A tryptophan on a surface loop is the most distinctive residue of this site, offering both a broad aromatic face and a hydrogen-bonding nitrogen. It belongs to the target, an NlpC/P60 domain-containing protein from Campylobacterales, and the binder is a helical minibinder of 71 residues. All structures and binding outcomes here are computed, and none is a laboratory measurement.

Target sequence: MKILKSFFFILALVSTLFEYLSAESSTNSNDALLSLAKSKLGSPYVYAKTGPNSFDCSGFVYYVFNKNNIQVPRTSIAQSKIGRKITRDKIKRGDLVFFDTSLKGHVNHSGIYLGNGKFIHASSGRANSVTISNIDGWYKDKFKWGINRK

Starting binder: MSLEERVAALRKKLKSMDEDQLFQYLADYFENNPAEGEAFEEAIKNVPPGEQKAYLIQYILAIFAREERQQ

The binder's second helix lies across the site, with the third beside the target's Trp138. Every replacement is made in the binder, and each mutant is built from and compared with the incumbent, the best design so far.

Problem: If you try Phe30→Tyr with Glu41→Arg, what outcome for binding do you anticipate?

Solution: A predicted decline. In the incumbent, Phe30 rests on the target's Trp138 and Glu41 forms a salt bridge with its Lys142. Arginine may repel that lysine, but the mutant has no reliable pose, and neither replacement can be singled out.

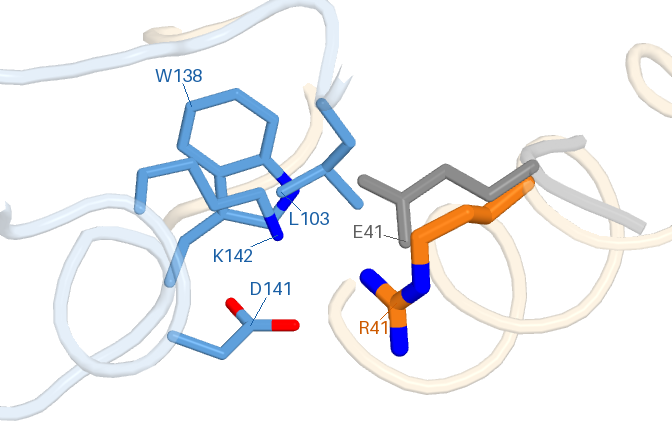
Glu41→Arg, with the old side chain gray, the new one orange, and the target's Leu103, Trp138, Asp141 and Lys142 blue. Each close-up shows one of several predicted models, with close polar atoms joined by dashes; only those that persist from model to model count as bonds in the text.

Problem: Do Phe23→Tyr and Pro34→Glu leave binding intact?

Solution: Yes, and they improve it in the prediction. Tyr23 keeps the ring's contacts with the target's Ser102 and Lys104 and adds Thr101. Where proline only grazed the target's Trp138, Glu34 lies against it and hydrogen-bonds to its backbone. Either could help, and both enter the incumbent.

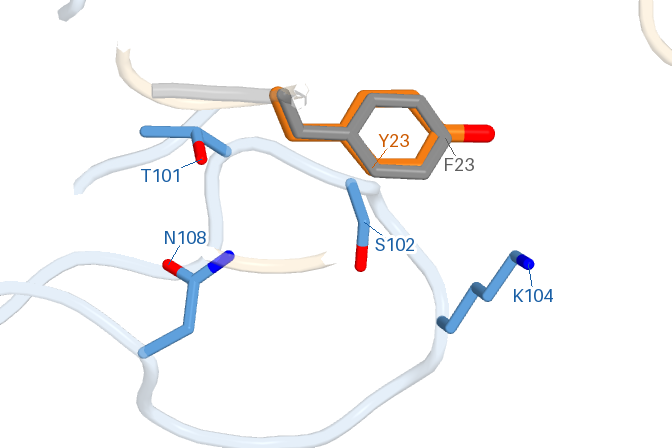
Phe23→Tyr beside the target's Thr101, Ser102 and Lys104.

Problem: How, does Tyr23→Leu change binding?

Solution: It sharply erodes predicted binding, leaving no trustworthy pose. The target's loop from Thr101 to Lys104 probably needs a flat ring to lean on, which branched leucine cannot supply.

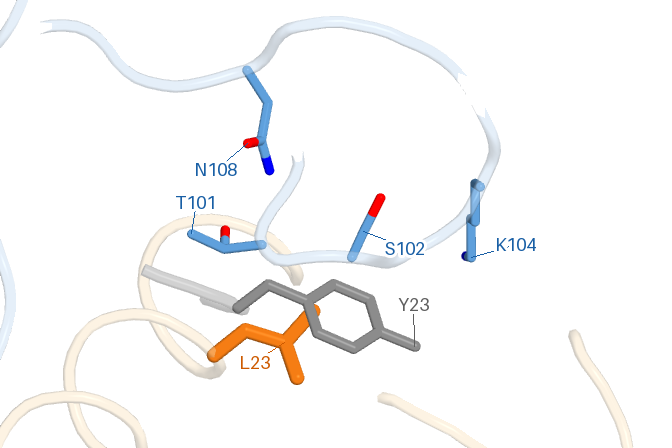
Tyr23→Leu beside the target's Thr101, Ser102 and Lys104.

Problem: What do you expect from Gln24→Ile, in the second helix?

Solution: Essentially no predicted change. Isoleucine still touches the target's His109 but gives up glutamine's packing and hydrogen bond with Ser123, so that bond appears dispensable. The incumbent keeps Gln24.

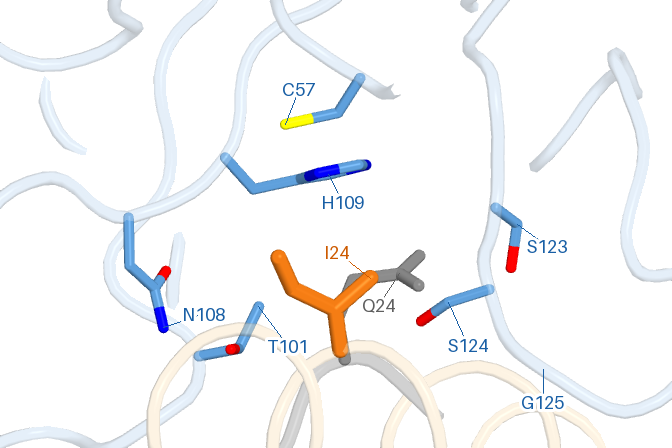
Gln24→Ile near the target's His109 and Ser123.

Problem: Does binding hold up under Glu19→Val?

Solution: No, the model has it weakening. Glutamate pairs with the target's Lys104, whereas valine finds no lasting partner. The lost bridge need not be the cause, since a greasy, uncharged side chain may simply be ill suited to a lysine's neighborhood.

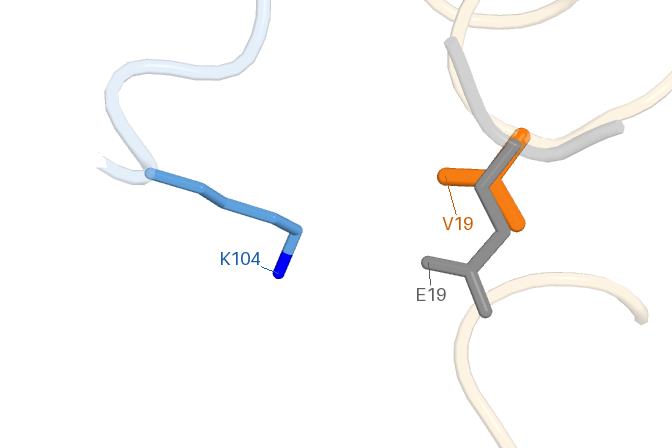
Glu19→Val near the target's Lys104.

Problem: What do Gln24→Tyr and Glu41→Arg do to binding?

Solution: They greatly erode predicted binding, and no dependable pose emerges. Tyrosine may be too bulky for glutamine's place by the target's His109 and Ser123, while arginine again reverses the charge facing its Lys142. Their shares cannot be separated.

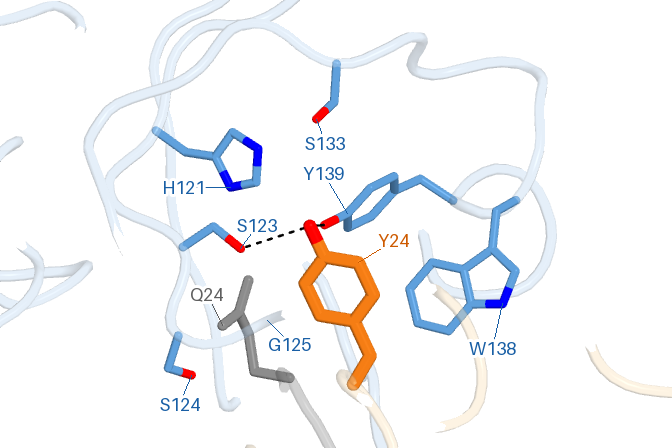
Gln24→Tyr among the target's His121, Ser123 and Tyr139.

Problem: If you try Glu31→Tyr with Glu41→Gln, what do you anticipate?

Solution: A large predicted decline. Tyr31 touches the target's Ser133, Asn134 and Tyr139 and keeps the bond to Asn134's backbone, but loses the hydrogen bond to Ser133. Gln41 trades the target's Trp138 and Lys142 for Leu103. The new packing seems poor compensation for the lost carboxylates.

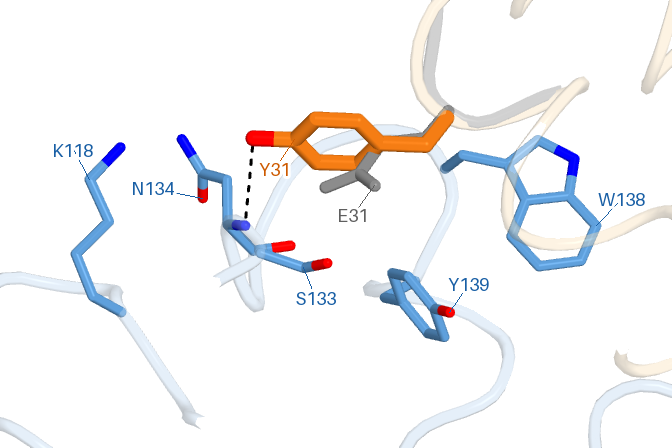
Glu31→Tyr beside the target's Ser133, Asn134 and Tyr139.

Problem: Do Asp28→Gln and Tyr29→Gln leave binding intact?

Solution: No, they impair it in the model. Gln28 still bonds to the backbone of the target's Arg126 and Ala127 but loses Ser123 and Gly125. Gln29 abandons tyrosine's contact with that arginine. The binder's Glu31 also loses its backbone partner, so the cost may be spread widely.

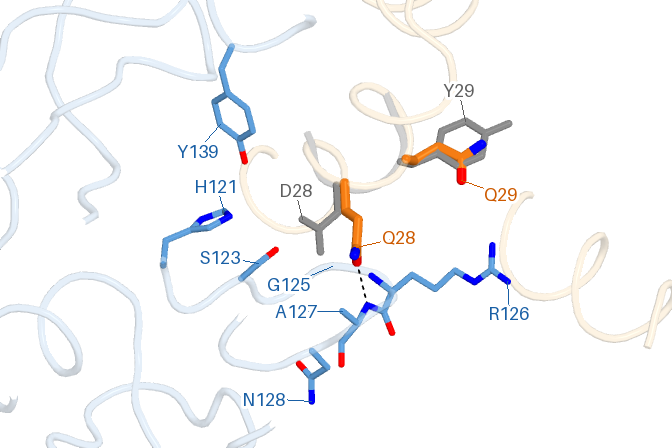
Asp28→Gln and Tyr29→Gln near the target's Ser123, Gly125, Arg126 and Ala127.

Problem: How do Tyr23→Asp and Tyr25→Phe change binding?

Solution: They severely erode predicted binding and leave the pose uncertain. Tyr25, which covers the target's Ser124 to Arg126, sheds only a hydroxyl, while position 23 loses its whole ring. The leucine mutant makes the latter the likelier cause.

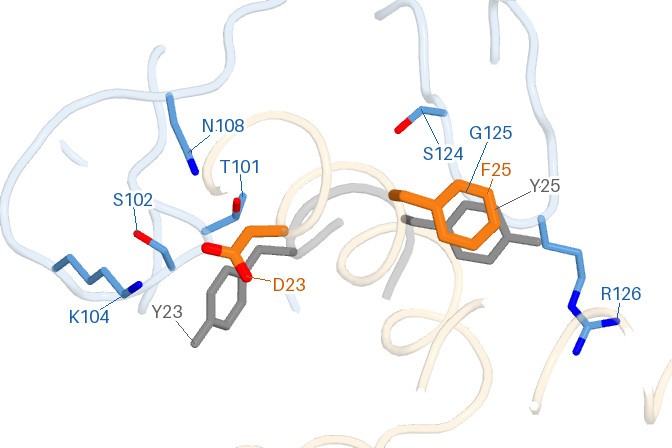
Tyr23→Asp and Tyr25→Phe by the target's Thr101, Lys104, Gly125 and Arg126.

Problem: What outcome do you expect from Gln21→Glu with Ala27→Asp?

Solution: A predicted decline. Glu21 moves from the target's Tyr47 to a hydrogen bond with Tyr45. Asp27 bonds to the target's Trp138 but leaves Thr101, and the binder's Glu31 loses contacts with the target's Ser133 and Asn134. A charge may be awkward in alanine's small space.

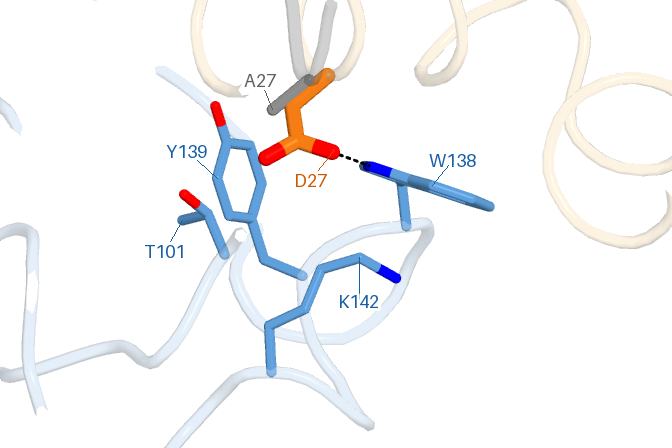
Ala27→Asp among the target's Thr101, Trp138 and Tyr139.

Problem: Does binding withstand Gln21→Glu with Pro49→Glu?

Solution: Yes, and it is predicted to improve, so both join the incumbent. Glu21 again bonds to the target's Tyr45, a natural donor for a carboxylate, and keeps its backbone bond to Ser124. Glu49, in the fourth helix, just brushes the target's Lys104, where proline had no stable contact. Credit cannot be divided, but Asp27 now looks like the previous mutant's liability.

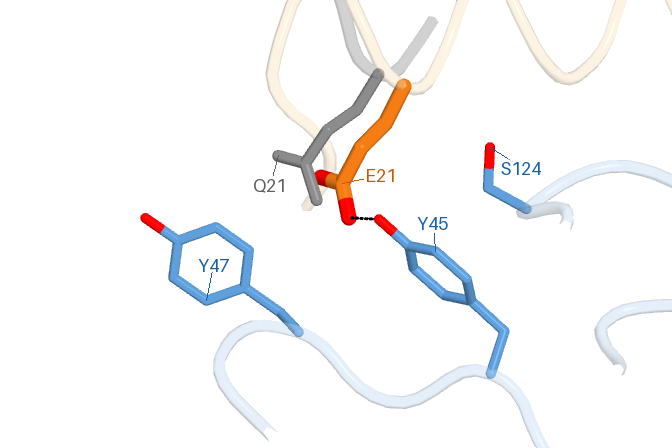
Gln21→Glu near the target's Tyr45, Tyr47 and Ser124.

Problem: How does Glu31→Asp affect binding?

Solution: It erodes predicted binding. The shorter side chain leaves the target's Ser133 and Asn134 and turns to Trp138 and its backbone. With charge unchanged, reach appears to be what matters.

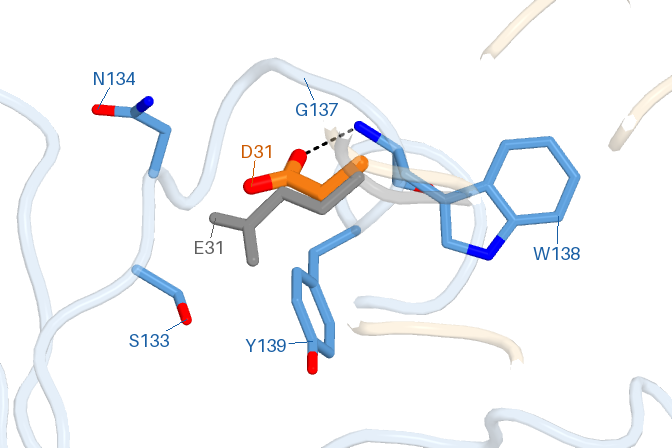
Glu31→Asp between the target's Ser133, Asn134 and Trp138.

Problem: If you try Tyr23→Phe with Glu41→Gln, what do you anticipate?

Solution: A predicted decline. Phe23 loses the target's Thr101, and Gln41 reduces the salt bridge with its Lys142 to a neutral hydrogen bond. Either loss could be responsible.

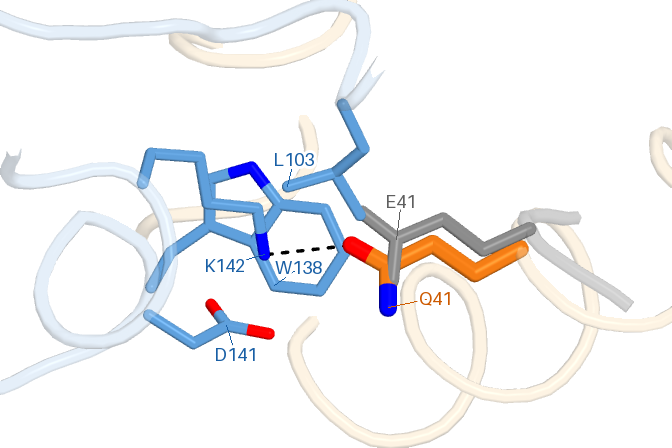
Glu41→Gln among the target's Leu103, Trp138, Asp141 and Lys142.

Problem: Do Asp20→Thr and Tyr25→Gln leave binding intact?

Solution: No, predicted binding suffers badly. Thr20 preserves the hydrogen bond to the target's Asn108, though without the charge. Gln25 swaps ring packing on the target's Gly125 and Arg126 for a bond to Ser124's backbone, and the binder's Tyr23 slips off the target's Lys104. The missing ring is a plausible but unproven cause.

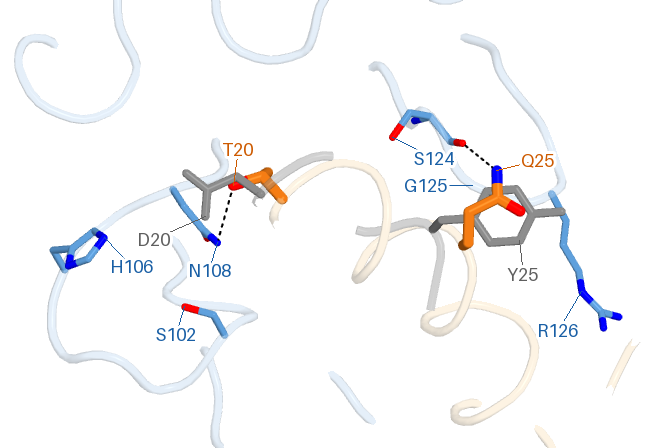
Tyr25→Gln and Asp20→Thr near the target's Asn108, Ser124, Gly125 and Arg126.

Problem: What does Glu34→Asp, in the third helix, do to binding?

Solution: It sharply erodes predicted binding. Glutamate rests on the target's Trp138 and bonds to its backbone, whereas aspartate hardly reaches that residue. The extra methylene seems necessary for both interactions.

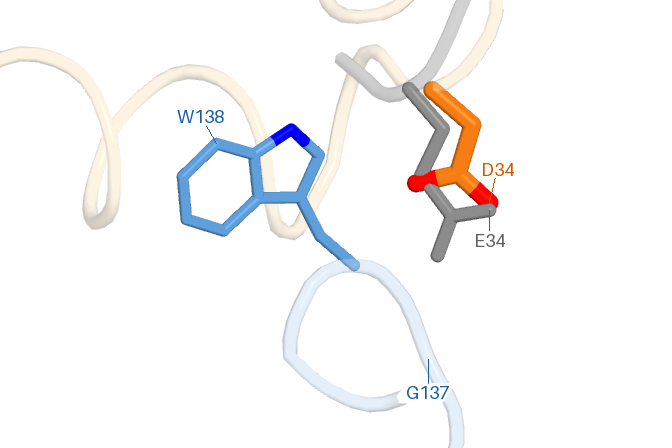
Glu34→Asp beside the target's Gly137 and Trp138.

Problem: What outcome do you anticipate from Ala27→Ser?

Solution: A predicted improvement, and Ser27 enters the incumbent. It gives up the target's Thr101, stays against Tyr139 and gains a hydrogen bond to Trp138. Aspartate made that bond too, so serine's advantage may lie in making it while remaining small and neutral.

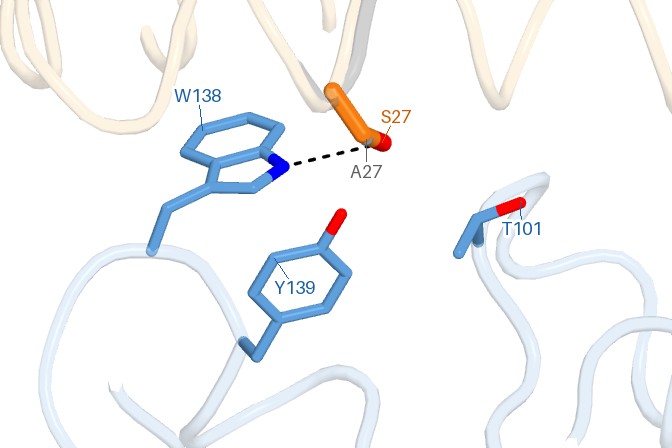
Ala27→Ser among the target's Thr101, Trp138 and Tyr139.

Problem: Does binding hold up under Glu31→Trp with Gln52→Tyr?

Solution: No, it falls steeply in the prediction, with no credible pose. Large rings replace Glu31, which bonds to the target's Ser133 and Asn134, and Gln52, which bonds to its Lys104. Earlier results cast suspicion on position 31 without clearing position 52.

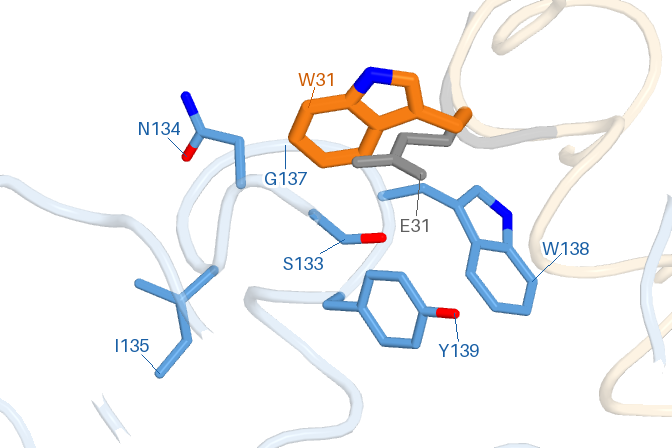
Glu31→Trp near the target's Ser133, Asn134 and Trp138.

Problem: How does Glu38→Lys, in the third helix, change binding?

Solution: It boosts predicted binding and is carried forward. Glutamate only skimmed the target's Trp138, but lysine lies along it and forms a salt bridge with Asp141. These gains apparently outweigh the like charge of the target's nearby Lys142.

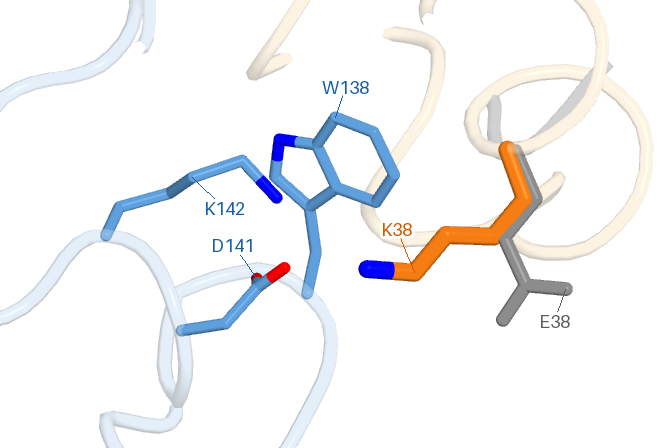
Glu38→Lys beside the target's Trp138, Asp141 and Lys142.

Problem: If you try Glu19→Asp, what do you expect?

Solution: Essentially no predicted change, and Glu19 stays. Aspartate loses the salt bridge to the target's Lys104, as valine did, so the contacts do not explain their different outcomes. Negative charge or polarity may matter more than the bridge itself.

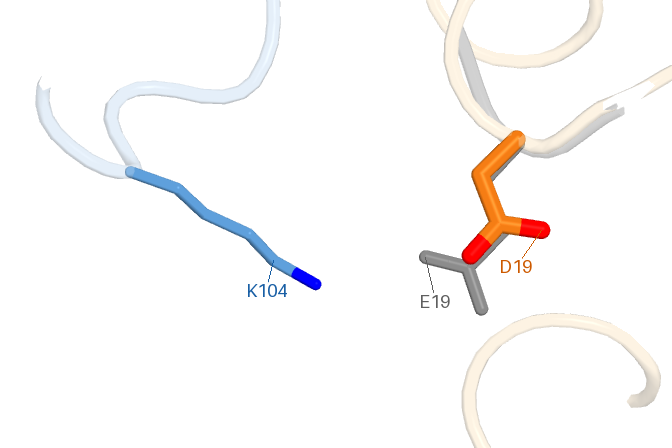
Glu19→Asp near the target's Lys104.

The best design overall carries Gln21→Glu, Phe23→Tyr, Ala27→Ser, Pro34→Glu, Glu38→Lys and Pro49→Glu. It is predicted to bind far better than the starting binder, with a confidently modelled interface.

Final binder: MSLEERVAALRKKLKSMDEDELYQYLSDYFENNEAEGKAFEEAIKNVPEGEQKAYLIQYILAIFAREERQQ

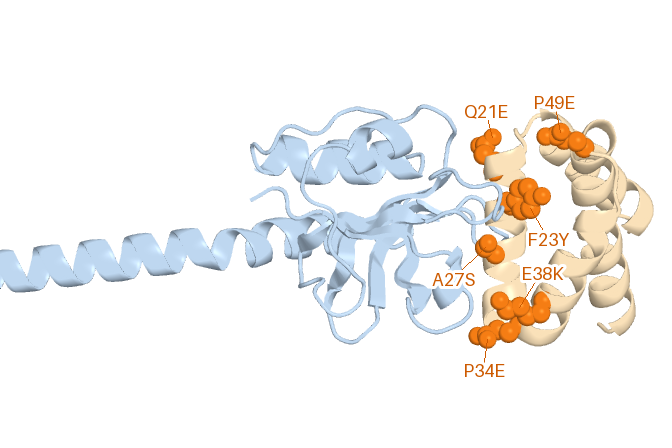
The final complex, with the target pale blue, the binder pale orange and side chains that differ from the start as orange spheres.

The predictions favor a binder that surrounds the target's Trp138: a small, neutral hydrogen-bonding side chain at binder position 27, glutamate at 34, and lysine at 38, which also reaches the target's Asp141. Along the second helix, they favor tyrosine at 23 against the target's Thr101 to Lys104 loop and glutamate at 31 for its Ser133 and Asn134. Position 19 does best with an acid, and 24 accepts glutamine or isoleucine.

Paired replacements give weaker support for the binder's Glu21 facing the target's Tyr45, Tyr25 and Asp28 along its Gly125 and Arg126, and Glu41 opposite its Lys142. The predictions argue against removing the ring at 23, shortening the glutamates at 31 or 34, or putting valine at 19. More tentatively, they warn against large rings at 24 or 31, aspartate at 27 and arginine at 41.